Scientist: The target is a DUF3297 family protein from an unclassified Lysobacter: MTDAMPDRLSNDPRSKFYDEALLDRGIGVRFNGEDRTNIEEYCVSEGWVRVQVGRALDRRGQPMTMKIKGVVEPYLRAPEAE

The starting antibody Fv is: VH: EVQLVQSGAEVKKPGASVKVSCKASGYYFTNYHMYWVRQAPGQGLEWIGEIVTNNGAANFNEKFKSRATLTVDTSTSTAYLELSSLRSEDTAVYYCARSRGMYYWGQGTLVTVSS VL: DIQMTQSPSSLSASVGDRVTITCKASQNIDNGVAWFQQKPGKAPKGLIYSASNLHSGVPSRFSGSGSGTDFTLTISSLQPEDFATYYCQQFETGPLTFGQGTKVEIK

Structure prediction before any mutation:
Amino acid sequence: MTDAMPDRLSNDPRSKFYDEALLDRGIGVRFNGEDRTNIEEYCVSEGWVRVQVGRALDRRGQPMTMKIKGVVEPYLRAPEAE
Amino acid sequence: EVQLVQSGAEVKKPGASVKVSCKASGYYFTNYHMYWVRQAPGQGLEWIGEIVTNNGAANFNEKFKSRATLTVDTSTSTAYLELSSLRSEDTAVYYCARSRGMYYWGQGTLVTVSS
Amino acid sequence: DIQMTQSPSSLSASVGDRVTITCKASQNIDNGVAWFQQKPGKAPKGLIYSASNLHSGVPSRFSGSGSGTDFTLTISSLQPEDFATYYCQQFETGPLTFGQGTKVEIK
Repeated sequence: MTDAMPDRLSNDPRSKFYDEALLDRGIGVRFNGEDRTNIEEYCVSEGWVRVQVGRALDRRGQPMTMKIKGVVEPYLRAPEAE
Repeated sequence: EVQLVQSGAEVKKPGASVKVSCKASGYYFTNYHMYWVRQAPGQGLEWIGEIVTNNGAANFNEKFKSRATLTVDTSTSTAYLELSSLRSEDTAVYYCARSRGMYYWGQGTLVTVSS
Repeated sequence: DIQMTQSPSSLSASVGDRVTITCKASQNIDNGVAWFQQKPGKAPKGLIYSASNLHSGVPSRFSGSGSGTDFTLTISSLQPEDFATYYCQQFETGPLTFGQGTKVEIK
């Protein structure tokens, strides 16, 4: 069984695309060839990410997001070396 | 393993301020937000606020909004709660907890406010 | 603010019993509820998020159900280490609020 990244993954525990075990391993996302921080959700097949809108929070205390289309390449981060 | 290690117990006089630290390890700090919760002796849990660790946005229980400050230092993976204008009813154990279900909590910091 | 009301406030049960704790929200919170366990002298520990999802590492005898306003935490076969106070907490909207707690005592 491979550790392939899912097509879609969300930081929102209310989402059906939330995967606690995978998120705990540490993930990164390259968007249009560049690493992006501040991504709350991605979808590879549909080609988008949801990025934080400044410092805005919704009524649940979660970052407000907007969808940006592009090439999405999620990956598992290497374990932090000691 | 994920660990949240808080600063030690504090004894304060009314009117003073306290700053509690919460050092995170075992995960990528900016991937998760940090909640702060307190528990007065023999009482239940009370949410103070939360901070988005990658940008510093914070949101508070209105009860604490005028007296509480949440900050983070991403270079040390440490979150801070500062509570000013302390009163005796602020005597409690203060906890940090990592977002997404709050499965991981710090060990707690007892703050005692007495004359 | 959304009030979370737990039932019962306390209960005593024997090892092996099925234990059910309920939590009622003062307004619809969809599945925005979490459950916590706190043993005496210890920090709370998360059990359930989003009404029914078990945190990794939590024993499978714990389960959660419900949506809207009525939520349930169930321990299918109570163990001696389950002596604790249990809290529900809503995270649908700020301020985040906890139920008053349910103390579970082992006979």

H: and L: mark its heavy and light chains, each numbered sequentially, and target residues have no prefix. How does it sit?

Colleague: Every structure and binding effect here is computed, not measured. CDR-H1 and CDR-H3 meet the target's helical L23 and D24, while CDR-H2 lies along Q52, R55, L57 and P63. The light chain covers P13 and E20, and L:E92 pairs with the loop arginines R14, R59 and R60.

Scientist: H:N55 hydrogen-bonds to Q52, G54 and R55, H:N59 rests against L57, and L:L54 grazes E20. Do H:N55->D, H:N59->D and L:L54->D together make a better or a worse binder?

Colleague: A far worse one, by prediction. No reliable pose emerges, so the cause is uncertain, though aspartate cannot donate side-chain hydrogen bonds as asparagine does. The start remains the current lead.

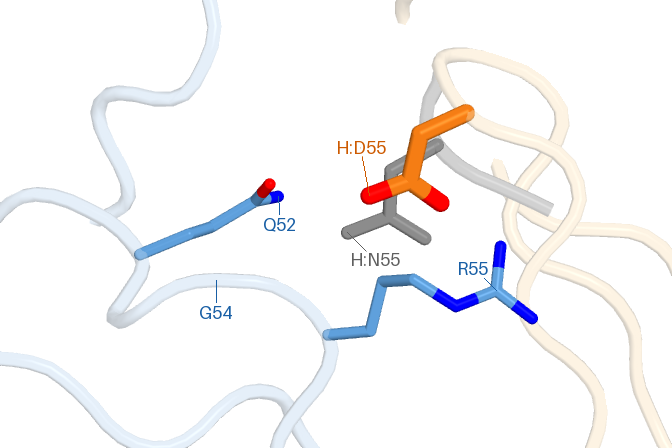
H:N55->D laid onto the earlier pose near Q52, G54 and R55, with the old side chain gray, the new orange and the target blue. Only one of the repeated predictions is pictured each time, with dashes for its possible hydrogen bonds; the text follows the consensus of the predictions, so the two can differ.

Scientist: H:Y32 hydrogen-bonds to D24 and the L23 backbone, L:G32 skims R14, and L:S50 bonds to the P13 backbone. Which way does binding move with H:Y32->I, L:G32->D and L:S50->V?

Colleague: Downward, in the prediction. L:D32 gains a salt bridge to R14, but H:I32 loses contact and L:V50 merely leans on P13. The lost hydrogen bonds may outweigh the new charge pair.

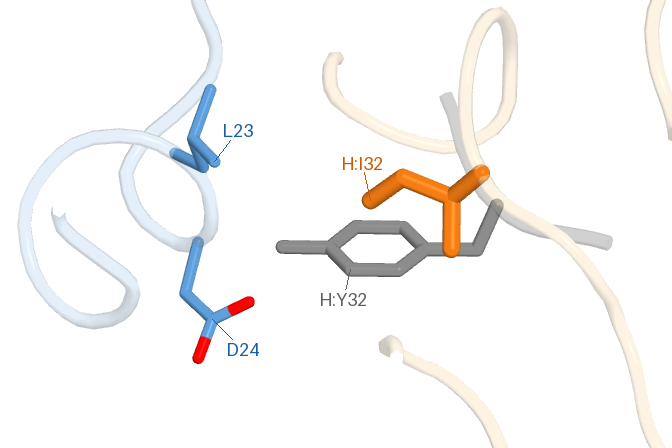
H:Y32->I beside L23 and D24.

Scientist: L:G94, in CDR-L3, bonds backbone to backbone with R59. True or false: L:G94->A weakens binding.

Colleague: False, it is predicted to strengthen, and this becomes the current lead. The bond persists, and H:N31 gains one to the I27 backbone. Alanine may steady the loop, being less flexible than glycine.

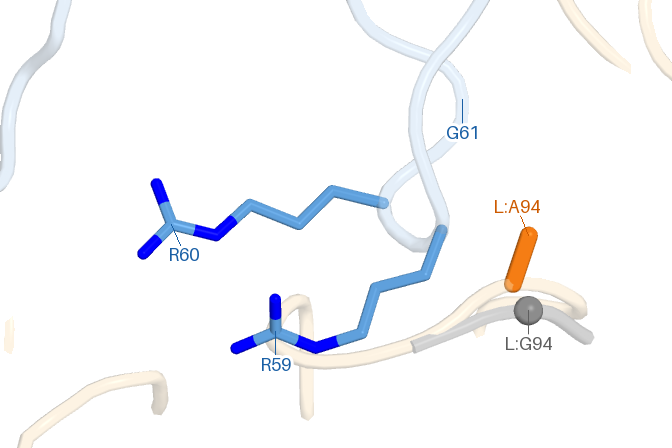
L:G94->A near R59, R60 and G61.

Scientist: H:Y32 still bonds to L23 and D24. Would the design bind better or worse after H:Y32->F?

Colleague: Much worse, the prediction says. The ring touches L23, but both bonds vanish, as does H:N31's to I27. The hydroxyl seems important in this setting.

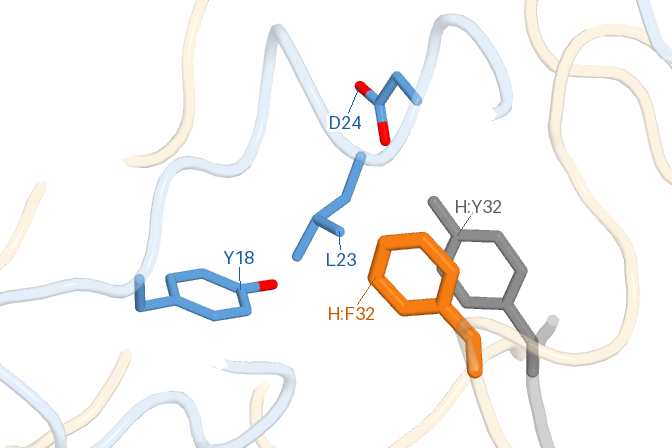
H:Y32->F among Y18, L23 and D24.

Scientist: L:F91 lies against R14. L:F91->Y: keep or toss?

Colleague: Toss; predicted binding drops sharply. Tyrosine still meets R14, while H:E50 leaves G61 and H:N54 reaches the T37 backbone. These shifts don't explain so large a loss.

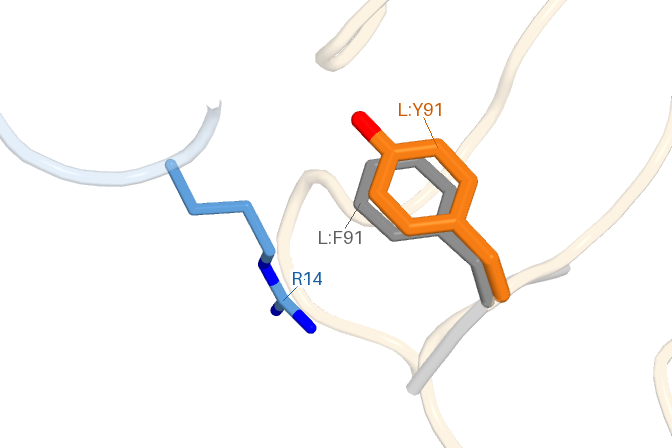
L:F91->Y beside R14.

Scientist: H:G56's backbone bonds to R55, L:F91 contacts R14, and L:E92 pairs with R14, R59 and R60. Do H:G56->I, L:F91->L and L:E92->N give a better or a worse binder?

Colleague: A much worse one, as modelled. H:I56 keeps its bond, but H:N55 loses R55, L:L91 only brushes R14, and L:N92 replaces salt bridges with neutral hydrogen bonds. Losing an acid among arginines is a plausible cause, though it isn't isolated.

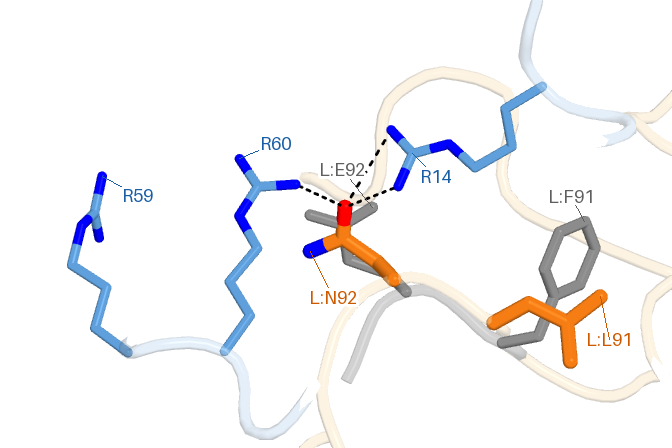
L:E92->N and L:F91->L near R14, R59 and R60.

Scientist: H:M102, in CDR-H3, has no lasting contact, and L:A94 holds the R59 backbone. In which direction do H:M102->E and L:A94->I shift binding?

Colleague: Upward, by prediction, so both enter the current lead. L:I94 keeps its bond, and H:E102's backbone bonds to E20, despite their like charges. H:R100 gives up Y18 and its bond to N11 for a salt bridge with E40. The new polar links may outweigh the repulsion, but neither mutation can take sole credit.

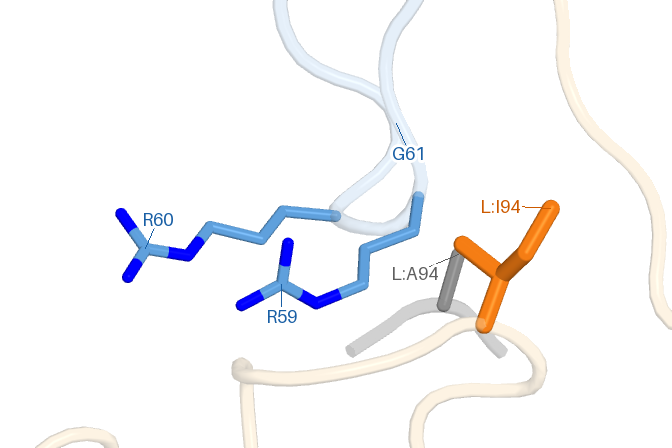
L:A94->I near R59, R60 and G61.

Scientist: H:R100 now touches N11 and P13 and pairs with E40. True or false: H:R100->F weakens binding.

Colleague: True, and the predicted loss is large. No dependable pose forms. A neutral ring presumably cannot replace a long, positive side chain reaching an acid.

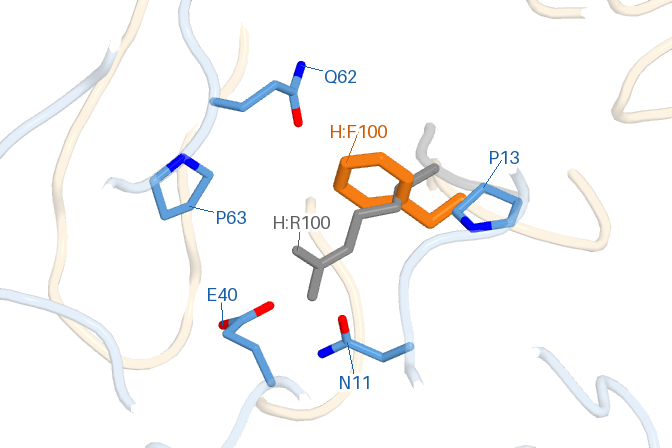
H:R100->F with N11, P13, E40, Q62 and P63.

Scientist: H:A57 nestles against R55 and L57. Better or worse after H:A57->Y?

Colleague: Far worse, computationally. Tyrosine contacts G54 and R55, but H:N55 and H:G56 lose their backbone bonds to R55. Its bulk probably pushes CDR-H2 out of place.

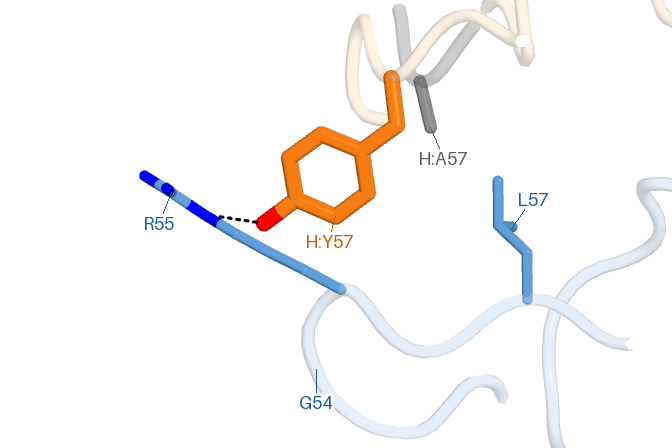
H:A57->Y beside G54, R55 and L57.

Scientist: H:Y28 lies over D24, G26 and R77. Keep or toss H:Y28->R?

Colleague: Toss; modelled binding worsens. Arginine still reaches G26 and R77, but leaves D24 and is probably repelled by R77.

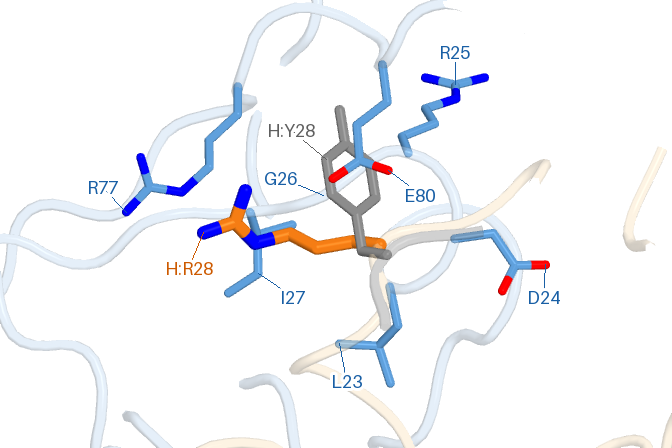
H:Y28->R near D24, G26 and R77.

Scientist: H:N31 now bonds to the L23 backbone, H:M34 makes no steady contact, and L:L96 grazes R60. Is the binder better or worse with H:N31->S, H:M34->I and L:L96->Y?

Colleague: Better, in the prediction, and it becomes the current lead. H:S31 keeps the bond and fits against L23, H:I34 stays off the target, and L:Y96 bonds to Q62 and the R60 backbone. H:Y28 adds bonds to D24 and R77, though L:I94 loses R59. Closer fits on both chains probably help, but the contributions can't be separated.

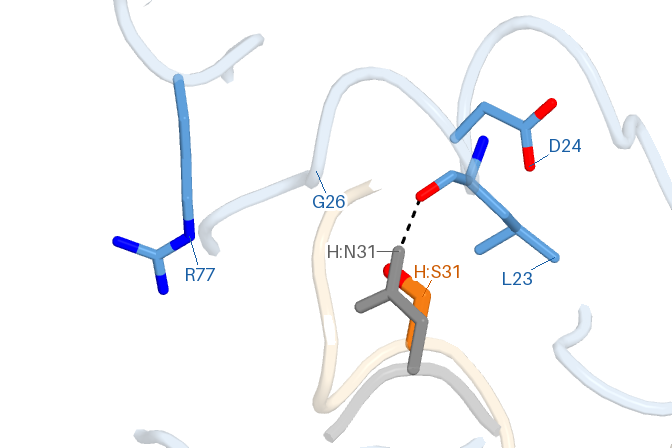
H:N31->S near L23, D24, G26 and R77.

Scientist: H:A58 skims L57, H:N59 now bonds to the G61 backbone, and L:G32 skims R14. Which way does binding go with H:A58->L, H:N59->G and L:G32->Y?

Colleague: No real change is predicted, so the current lead stands. H:L58 stays peripheral. L:Y32 bonds to R14 and touches R60, but the G61 bond and L:D30's salt bridge to R60 disappear. Gains and losses may cancel.

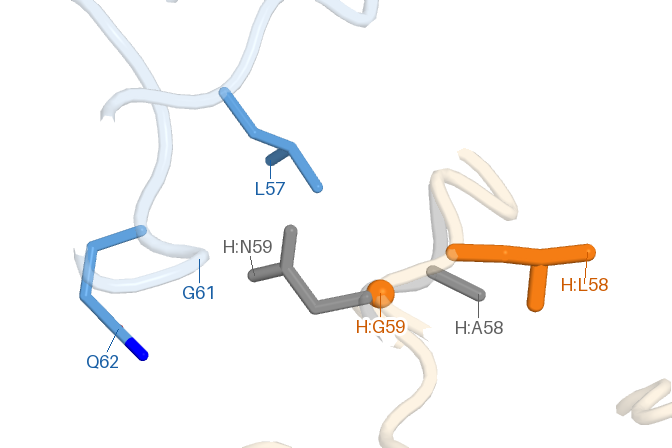
H:N59->G and H:A58->L near L57, G61 and Q62.

Scientist: H:V52 sits against P63, L:I29's backbone bonds to R14, and L:N53 brushes P13. True or false: H:V52->A, L:I29->V and L:N53->L weaken binding.

Colleague: True, as modelled. H:A52 and H:H33 shift from P63 to L57, L:V29 loses its bond, and L:L53 finds no partner. Uncovering the nonpolar proline may be part of the cost.

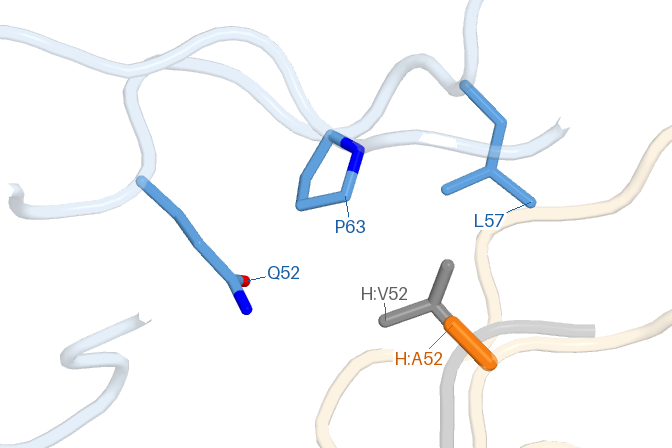
H:V52->A with Q52, L57 and P63.

Scientist: H:N54 bonds to Q52 and the T37 backbone, L:G32 skims R14, and L:S50 bonds to the P13 backbone. Better or worse after H:N54->G, L:G32->P and L:S50->I?

Colleague: Worse, by prediction. L:P32 touches R14 and L:I50 touches P13, but the asparagine's and serine's bonds are gone. Nonpolar contact seems a poor substitute, though both designs replacing L:S50 carry other mutations too.

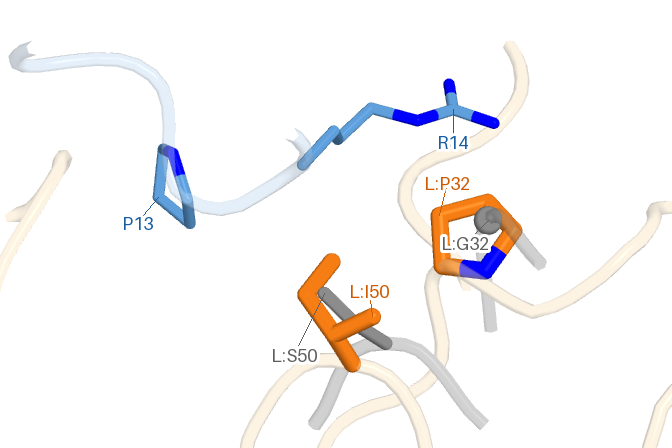
L:S50->I and L:G32->P beside P13 and R14.

Scientist: L:N31 hydrogen-bonds to R14. L:N31->H: keep or toss?

Colleague: Either, as predicted binding is comparable; the current lead stays. Histidine loses contact and L:D30 loses R60, but the backbones of L:F91 and L:I94 pick up R14 and R59, perhaps compensating.

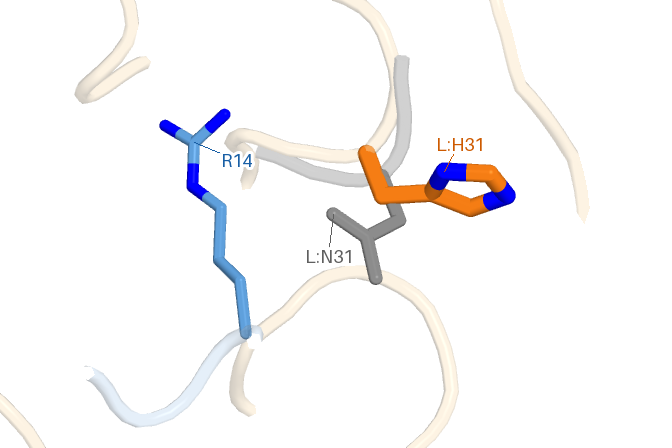
L:N31->H beside R14.

Scientist: H:Y32 now bonds to D24 and the E20 backbone, H:G56's backbone to R55, and L:N31 to R14. Do H:Y32->F, H:G56->R and L:N31->D make a better or a worse binder?

Colleague: Neither, by prediction, so they aren't adopted. H:F32 lies against E20, L23 and D24, H:R56 keeps the backbone bond, and L:D31 forms a salt bridge with R14. That bridge, or the remodelled CDR-H1, may explain why losing the hydroxyl is tolerated here and not earlier.

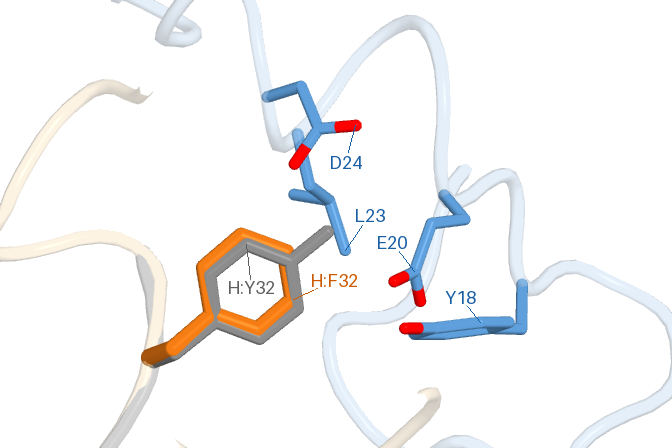
H:Y32->F among Y18, E20, L23 and D24.

Scientist: H:N59 holds the G61 backbone, and L:G32 grazes R14. Which way does binding move with H:N59->A and L:G32->S?

Colleague: It is expected to stay level, leaving the current lead unchanged. L:S32 bonds to R14 and L:I94 regains R59, while the G61 bond and L:D30's bridge go. Again it looks like an even trade.

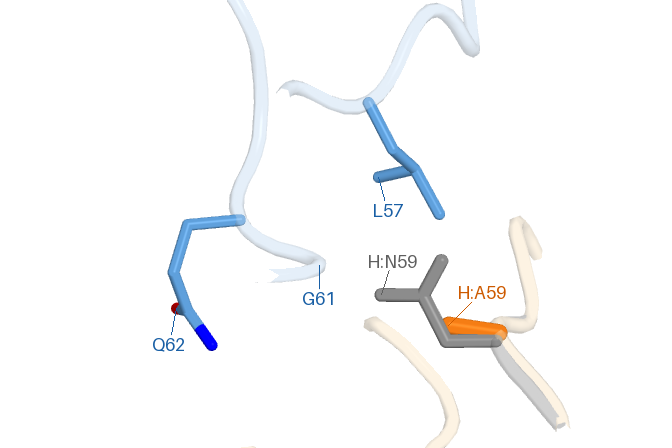
H:N59->A near L57, G61 and Q62.

Scientist: Which design is best overall?

Colleague: The one carrying H:N31->S, H:M34->I, H:M102->E, L:G94->I and L:L96->Y, predicted to bind far better than the start: VH: EVQLVQSGAEVKKPGASVKVSCKASGYYFTSYHIYWVRQAPGQGLEWIGEIVTNNGAANFNEKFKSRATLTVDTSTSTAYLELSSLRSEDTAVYYCARSRGEYYWGQGTLVTVSS VL: DIQMTQSPSSLSASVGDRVTITCKASQNIDNGVAWFQQKPGKAPKGLIYSASNLHSGVPSRFSGSGSGTDFTLTISSLQPEDFATYYCQQFETIPYTFGQGTKVEIK

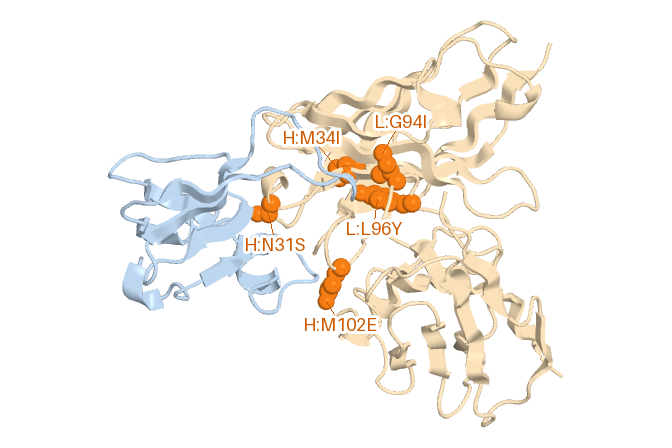
The whole final complex, with the target pale blue, the binder pale orange and side chains that differ from the start as orange spheres.

Scientist: What does this target want from a binder?

Colleague: The predictions favor matched charges: H:R98 facing E20 and D24, H:R100 facing E40, and L:E92 and L:D30 at the R14 and R60 patch. They favor tyrosine at H:Y28 and H:Y32 along the helix, phenylalanine at L:F91 against R14, and a small side chain at H:A57.

With less certainty, since these changed in groups, they favor hydrogen-bonding side chains at H:S31, H:N54, H:N55, L:S50 and L:Y96, and nonpolar cover for P63 from H:V52. Alanine or isoleucine appears preferable to L:G94, while L:N31, L:G32 and H:N59 accept some variation.

They disfavor bulk at H:A57, a hydroxyl on L:F91, positive charge beside R77, a neutral ring in place of H:R100, and giving up hydrogen bonds without compensation.